# Designing a minibinder for the Hdd11-like protein of Samia ricini

The surface this binder covered was made mostly of loops, with histidines, a tyrosine and several small residues among them. It belongs to the putative defense protein Hdd11-like of the silkmoth Samia ricini, and the binder was a helical miniprotein of 85 residues.

Target sequence: YPTGAPPSACFDMIPGHAADVQTVPAPYTITTAVSSVKAGHSIDVVISGKTPEDKMAGILLEARQGDKIVGTWTVSPDDTFSQPLNCGEPNNAVTHKMHAKELDRQTVSYPWTAPKDLEGDVVFKVTIVKSYAVFWVGIESAPVKVLSH

Starting binder sequence: GERARFRRVLRRLLEDVARESPFPEADSQEDIEEVLEVSDRKMEEDPAEARRDLAGDRPILAFLFGVSRELFDRVFRRYARELGV

The two are predicted to dock like this:
Amino acid sequence: YPTGAPPSACFDMIPGHAADVQTVPAPYTITTAVSSVKAGHSIDVVISGKTPEDKMAGILLEARQGDKIVGTWTVSPDDTFSQPLNCGEPNNAVTHKMHAKELDRQTVSYPWTAPKDLEGDVVFKVTIVKSYAVFWVGIESAPVKVLSH
Amino acid sequence: GERARFRRVLRRLLEDVARESPFPEADSQEDIEEVLEVSDRKMEEDPAEARRDLAGDRPILAFLFGVSRELFDRVFRRYARELGV
């Protein structure tokens, strides 16, 4: 194996109990301004609640090609809400950081860098926790095509 | 009874977690009350399952209260016997 087998904890999303996962449409979107990016280059991925009451207490954000977690995220060390997470490879996910409740966010944005050796469709997926009993798992973006180098 | 004692112990646990958090706890009361209400309803329906669910919810609870998993688990262990988990 290259360094770091995928940690099983990265798919140990806060699924909660199956009965607690929300089945109504999530009041959040995950979008990109463009539908393609060159391998090795970055795009911004925006997660946004539909109203000011749709704040995010927590997130787990990944880019996937099929079942593989791909690429890397940039999160400022000064970010008060989020931090990068290593899901088998360095910085290939974004999660929340310990924070005061008033720092819950309606909207966040993170640069994602496509791997240099990747091509094809990538989908961004986010699990969002609004409160203890209210969370959504695996909200998806439209596909973004990674163009070969 | 048993359910009221469980609720009381769980509240103490969550208050300790909030107190040990490095963040201001000004708005933690809403989260505490939500957890208590959900857990109380589960205890009414199936006490054994409610206890298992609480133990399995440690990751989301640590996340919700803005503390590390390690900190949450340390505080949780102080109350585990009284909670029957």
């Amino acid at each position: 194996y290259p360094t770091g087998a995928p940690p099983s904890a990265c798919f140990d999303m806060i699924p909660g109990h199956a009965a607690d996962v929300q089945t109504v449409p999530a009041p959040y979107t995950i979008t990109t301004a463009v539908s393609s990016v060159k391998a090795g280059h970055s795009i911004d991925v925006v997660i946004s609640g539909k109203t000011p009451e749709d704040k995010m207490a927590g997130i787990l954000l990944e880019a996937r090609q099929g079942d593989k977690i791909v690429g890397t995220w940039t999160v400022s060390p000064d970010d008060t809400f989020s931090q990068p997470l290593n899901c088998g490879e360095p910085n290939n996910a974004v999660t929340h950081k310990m924070h005061a409740k008033e720092l819950d966010r309606q909207t966040v944005s993170y640069p994602w860098t496509a791997p240099k050796d990747l091509e094809g469709d990538v989908v961004f997926k986010v699990t969002i926790v609004k409160s203890y009993a209210v969370f959504w798992v695996g909200i998806e973006s439209a596909p973004v095509k990674v163009l070969s180098h | 009874g048993e359910r009221a004692r469980f609720r009381r112990v769980l509240r103490r646990l969550l208050e300790d977690v909030a107190r040990e958090s490095p963040f201001p706890e000004a708005d933690s009361q809403e989260d505490i009350e939500e957890v208590l209400e959900v857990s109380d309803r589960k205890m009414e329906e199936d006490p054994a399952e409610a206890r298992r669910d609480l133990a399995g919810d440690r990751p989301i609870l640590a996340f919700l209260f803005g503390v590390s998993r390690e900190l949450f688990d340390r505080v949780f262990r102080r109350y585990a016997r009284e909670l029957g988990v």

Each mutant was built from the best design so far, called the working design, and compared with it. All structures and binding effects here were computed rather than measured, and they may be mistaken.

1. The first mutant combined Phe23Ser, Leu61Phe and Phe63Thr. The binder's loop residue Phe23 had grazed target Met98, while on helix 3, Leu61 had rested on target Tyr132 and Phe63 on target Ile14, Gly58, His96 and Val129. In predicted binding, the mutant fell far short of the starting design. No reliable bound arrangement emerged, so there were no new contacts to read, and the blame could not be divided among the replacements.

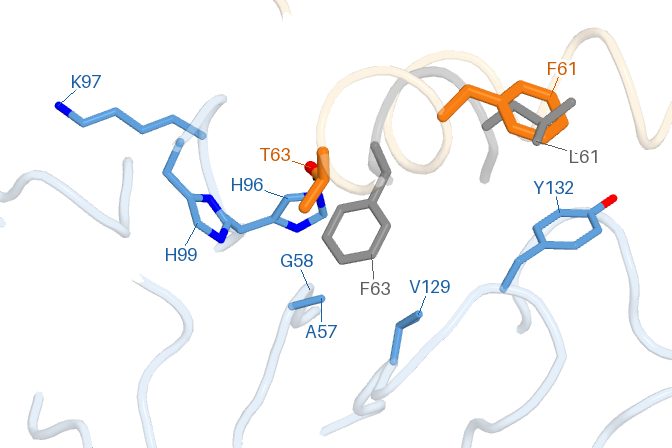
Phe63Thr and Leu61Phe near target Gly58, His96, Val129 and Tyr132, with old side chains in gray, new ones in orange and target residues in blue. Throughout, dashed lines are the polar contacts of just the one model drawn; some don't hold up in repeat predictions, and the text doesn't count them.

2. Next came Glu44Ala, Asp57Gln and Phe63Glu. On helix 2, Glu44 had made no lasting target contact. On helix 3, Asp57 had hydrogen-bonded to target His17 and Tyr132, and Phe63 had covered the patch around target His96. The modelled bond with the target was stronger, and this mutant became the working design. The binder shifted, giving up a salt bridge between its Lys42 and target Asp20. Gln57 kept the bond to Tyr132 and added hydrogen bonds to the backbone of target Gly16 and Ala18, while Glu63 lay against target Thr3 and hydrogen-bonded to His96. Ala44 stayed clear of the target. The new polar contacts probably helped, though no replacement was tested alone.

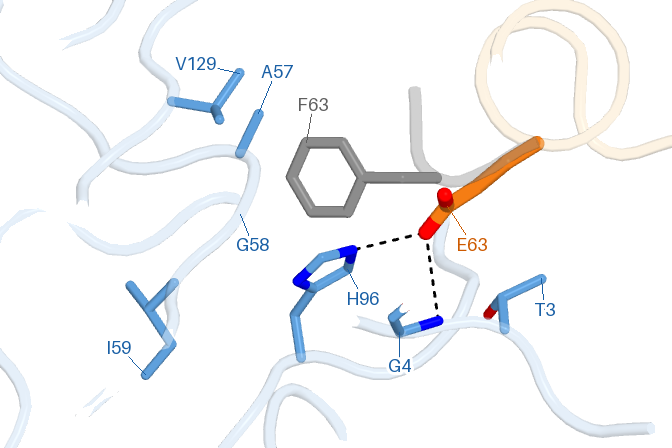
Phe63Glu beside target Thr3, Gly4, His96 and Val129.

3. Phe23Arg was paired with Phe76Tyr. Phe23 now lay against target His99 and Ala100, whereas Phe76, on helix 4, had no regular partner on the target. In the model, the pair appeared to impair binding and was dropped. Tyr76 remained out of contact, and Arg23 sat close to target Lys101. Trading a packed ring for a positive charge beside another positive charge was a plausible cause.

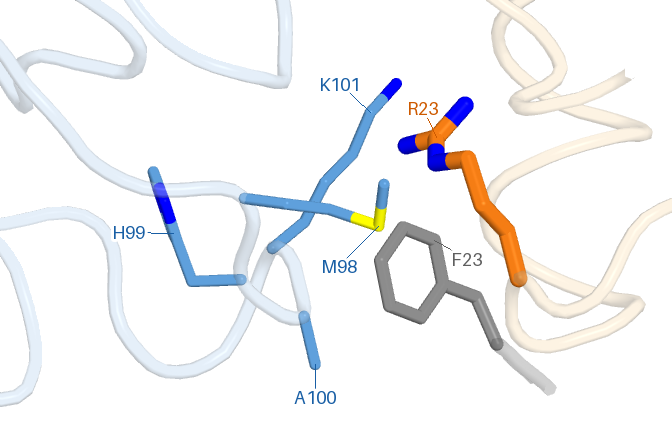
Phe23Arg with target Met98, His99, Ala100 and Lys101.

4. Ile60Ser and Leu64Trp both altered helix 3. Ile60 had touched target Gly16, His17 and Tyr132, and Leu64 had leaned on the same tyrosine. Following these replacements, the complex was predicted to be less stable, and neither was kept. Ser60 hydrogen-bonded to the backbone of Gly16 but no longer touched His17, while Trp64 spread across target His17, Ala57, Val129, Ser131 and Tyr132. Elsewhere, binder Val38 lost target Ala19, and Phe23 changed partners. The large ring may have unsettled the fit, or serine may have offered too little nonpolar surface.

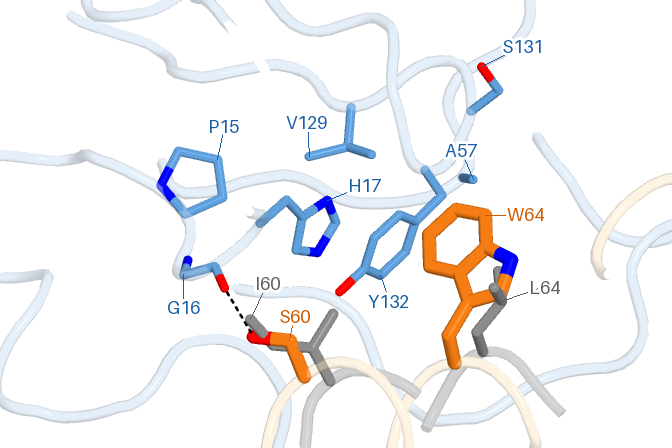
Ile60Ser and Leu64Trp among target Gly16, His17, Val129, Ser131 and Tyr132.

5. This mutant carried Ile60Gln and Glu63Asp. Ile60 had spanned target Gly16, His17 and Tyr132, and Glu63 had reached target Thr3 and His96. Its computed binding lagged far behind that of the working design. Of those partners, Gln60 retained only His17, and Asp63 hydrogen-bonded to Thr3 instead of His96. Aspartate is one carbon shorter than glutamate and perhaps could not reach the histidine, although the lost packing on Tyr132 could also have mattered.

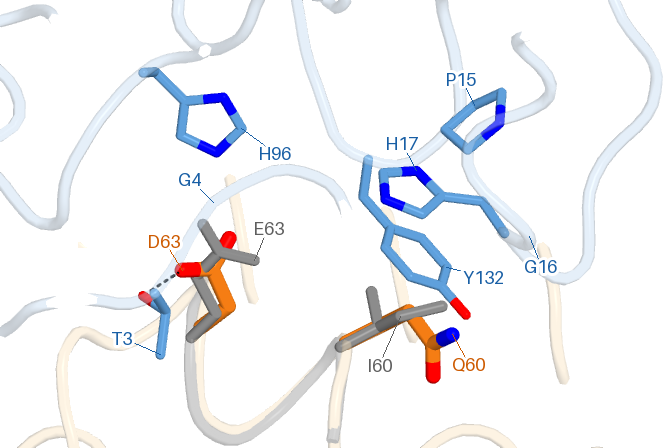
Ile60Gln and Glu63Asp with target Thr3, His17, His96 and Tyr132.

6. Ile60Val, made alone, trimmed one carbon from the side chain facing target Gly16, His17 and Tyr132. The predicted bond with the target was stronger, and the replacement joined the working design. Val60 let go of Gly16 but held on to both rings, and binder Asp27 no longer sat near the like charge of target Glu102. A smaller side chain that was still nonpolar may have let the helix settle more comfortably.

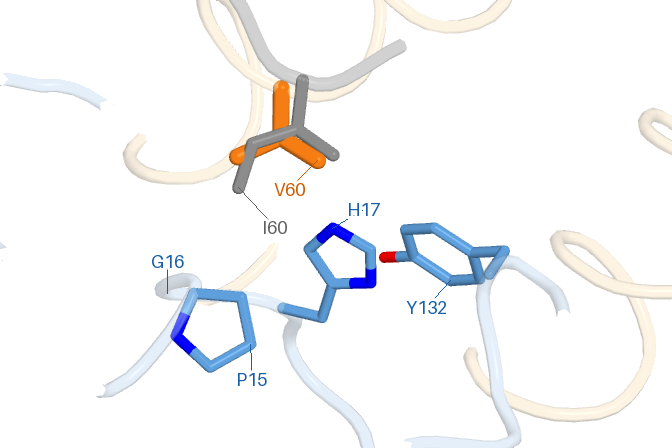
Ile60Val next to target Gly16, His17 and Tyr132.

7. Leu14Phe, Ile32Leu and Ala80Ser changed helices 1, 2 and 4 respectively, at positions with no persistent target contact. Modelled together, they appeared to impair binding severely and were discarded. The binder could not be placed on the target with any certainty. Since none of the old residues had been at the interface, a disturbance of the binder's own fold seemed possible.

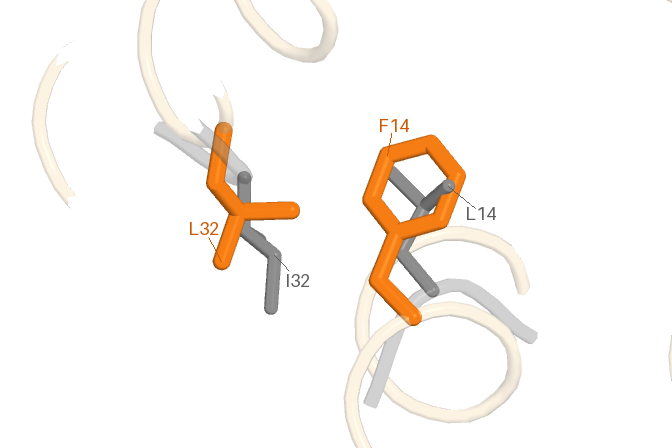
Leu14Phe and Ile32Leu, with no target residue near enough to show.

8. Leu14Phe was then tried by itself, again replacing a leucine that lay off the interface. Following this replacement, the computed complex was much less stable, so leucine stayed. Phe14 did not engage the target either, but binder Val38 lost target Ala19, and binder Asp27 moved back near target Glu102. The bulkier ring may have nudged the helices out of position. Whatever the mechanism, it was enough alone to cause a large predicted loss.

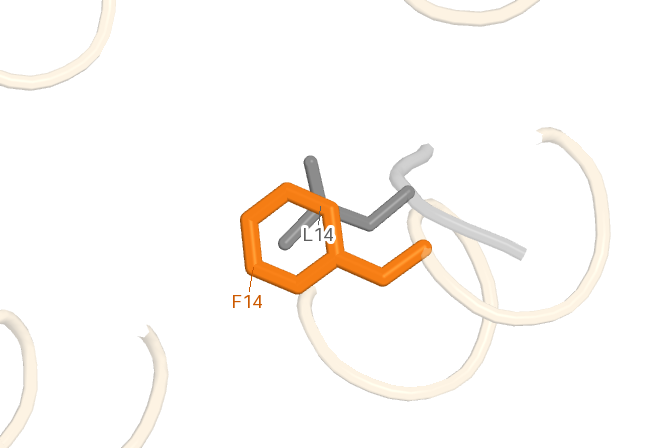
Leu14Phe, too far from the target for any of its residues to appear.

9. Phe23Asp, Asp27Glu and Glu63Ser came as a set. Phe23 had nestled against target Met98, His99 and Ala100, Asp27 on helix 2 had touched target Lys101, and Glu63 had hydrogen-bonded to target His96. In predicted binding, the mutant greatly underperformed the working design. It yielded no trustworthy complex to inspect. Removing the loop's ring and shortening residue 63 may have loosened two holds at once.

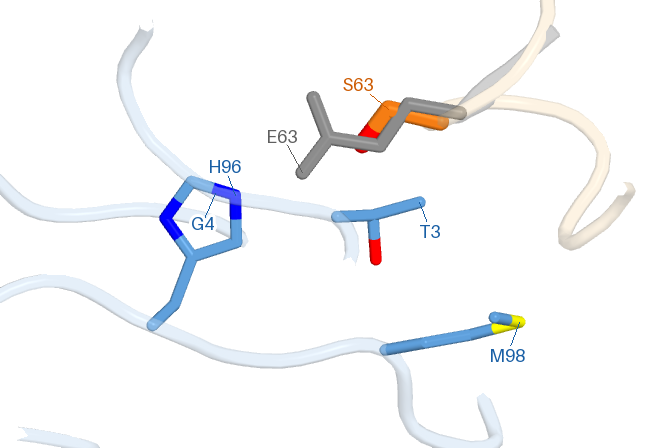
Glu63Ser near target Thr3, Gly4, His96 and Met98.

10. Leu14Phe returned alongside Ala48Glu on helix 3, and neither old residue had held a contact with the target. The modelled bond was far weaker than in the working design, which stayed unchanged. Both new residues remained off the interface, yet binder Glu30 lost its salt bridge to target Lys101, and binder Glu34 its packing against target Tyr132. Leu14Phe could have accounted for the loss, given its effect alone, leaving the role of Ala48Glu unknown.

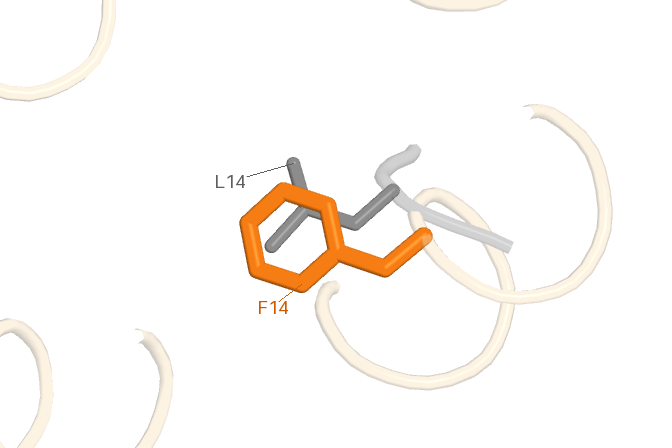
Leu14Phe in the double mutant, with no target residue within drawing range.

11. Ala55Arg and Gly56Ser replaced neighbours on helix 3 that had no consistent contact with the target. In the model they appeared to enhance binding, and both were carried forward. Neither new side chain took hold of the target, but binder Asp53 now touched target Ala18, and binder Glu63 gained a hydrogen bond to the backbone of target Gly4. Replacing a flexible glycine may have steadied the helix, though the contacts did not establish this or separate the two replacements.

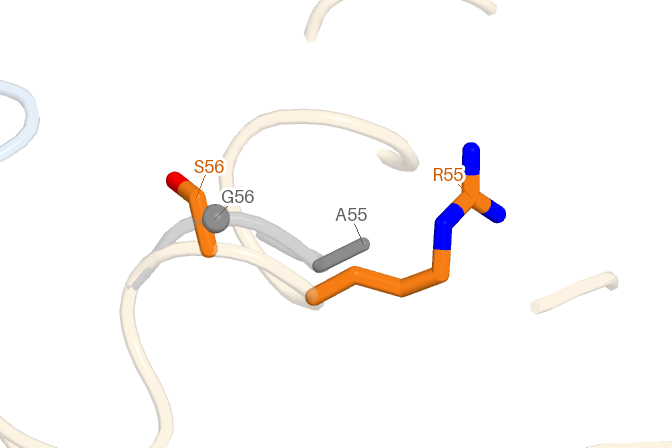
Ala55Arg and Gly56Ser, with no target residue close enough to include.

12. Gln57Trp was combined with Glu63Ser. Gln57 had hydrogen-bonded to target Gly16, Ala18 and Tyr132, while Glu63 had bonded to target Gly4 and His96 and rested on Thr3 and Met98. After these replacements, the complex was predicted to be far less stable, and both were rejected. No dependable binding geometry was found. Tryptophan probably could not reproduce the amide's bonds, and serine was probably too short to stand in for glutamate.

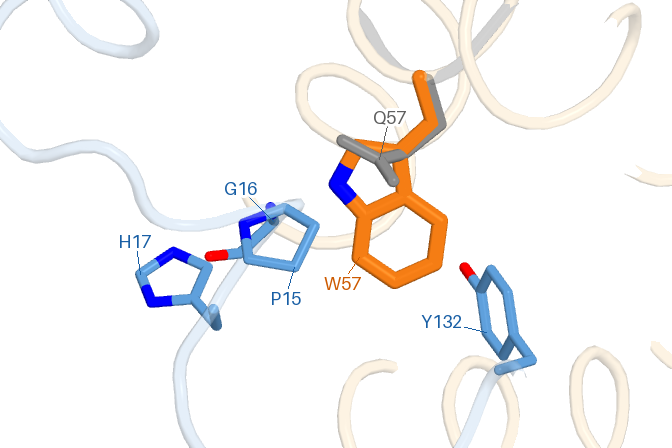
Gln57Trp near target Gly16, His17 and Tyr132, with the old binder overlaid on the new pose.

13. Glu63Leu alone replaced the side chain that had met target Thr3, Gly4, His96 and Met98. The mutant's expected binding fell well below that of the working design, a large loss, and glutamate stayed. The binder's position on the target became uncertain. Leucine is similar in size, but its side chain cannot form hydrogen bonds. The starting design had managed with phenylalanine here, so the shifted binder may have come to depend on those bonds.

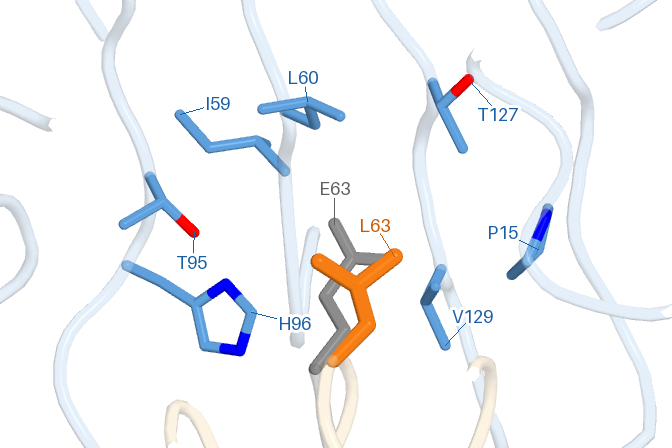
Glu63Leu near target Ile59, His96 and Val129, with the old binder superimposed on the new pose.

14. Gln57Phe replaced the amide that had lain along target His17 and Ala18 and linked that loop's backbone to target Tyr132. The predicted bond with the target was far weaker, so glutamine was retained. The model settled on no convincing complex. As with tryptophan, the likely trouble was a bulky ring at a site suited to a slim hydrogen-bonding group.

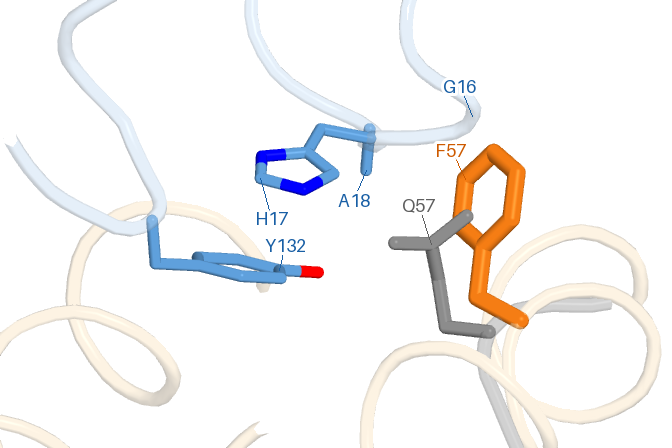
Gln57Phe beside target Gly16, His17, Ala18 and Tyr132.

The best design overall was mutant 11, which carried Glu44Ala, Ala55Arg, Gly56Ser, Asp57Gln, Ile60Val and Phe63Glu. It was predicted to bind far better than the starting design, and its interface was modelled with confidence.

Final binder sequence: GERARFRRVLRRLLEDVARESPFPEADSQEDIEEVLEVSDRKMAEDPAEARRDLRSQRPVLAELFGVSRELFDRVFRRYARELGV

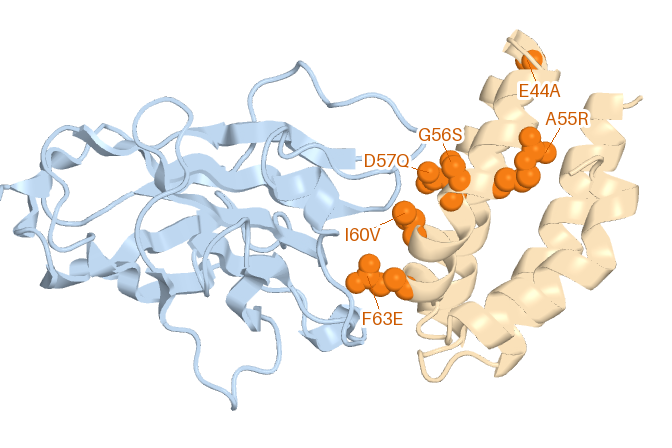
The whole final complex, with the target in pale blue, the binder in pale orange and side chains that differ from the start as orange spheres.

Taken together, the predictions favored a binder built around target Tyr132. The binder's nonpolar Val35, Val38, Val60, Leu61 and Leu64 surrounded that ring, while its Glu34 hydrogen-bonded to target Ser131 and the adjoining backbone. Elsewhere, binder Phe23 covered target His99 and Ala100, and binder Glu30 and Asp31 formed salt bridges with target Lys101. Several of these positions were never varied, so their importance rested on the modelled structure alone.

On helix 3, the predictions favored glutamine at 57 to bond with the target's loop backbone, a compact nonpolar valine at 60, and glutamate at 63 to reach target His96 and Gly4. Single replacements argued against phenylalanine at 57, leucine at 63 and, even away from the interface, phenylalanine at 14. Combined replacements argued more tentatively against charged or small polar residues at 23, polar ones at 60, short ones at 63 and tryptophan at 64.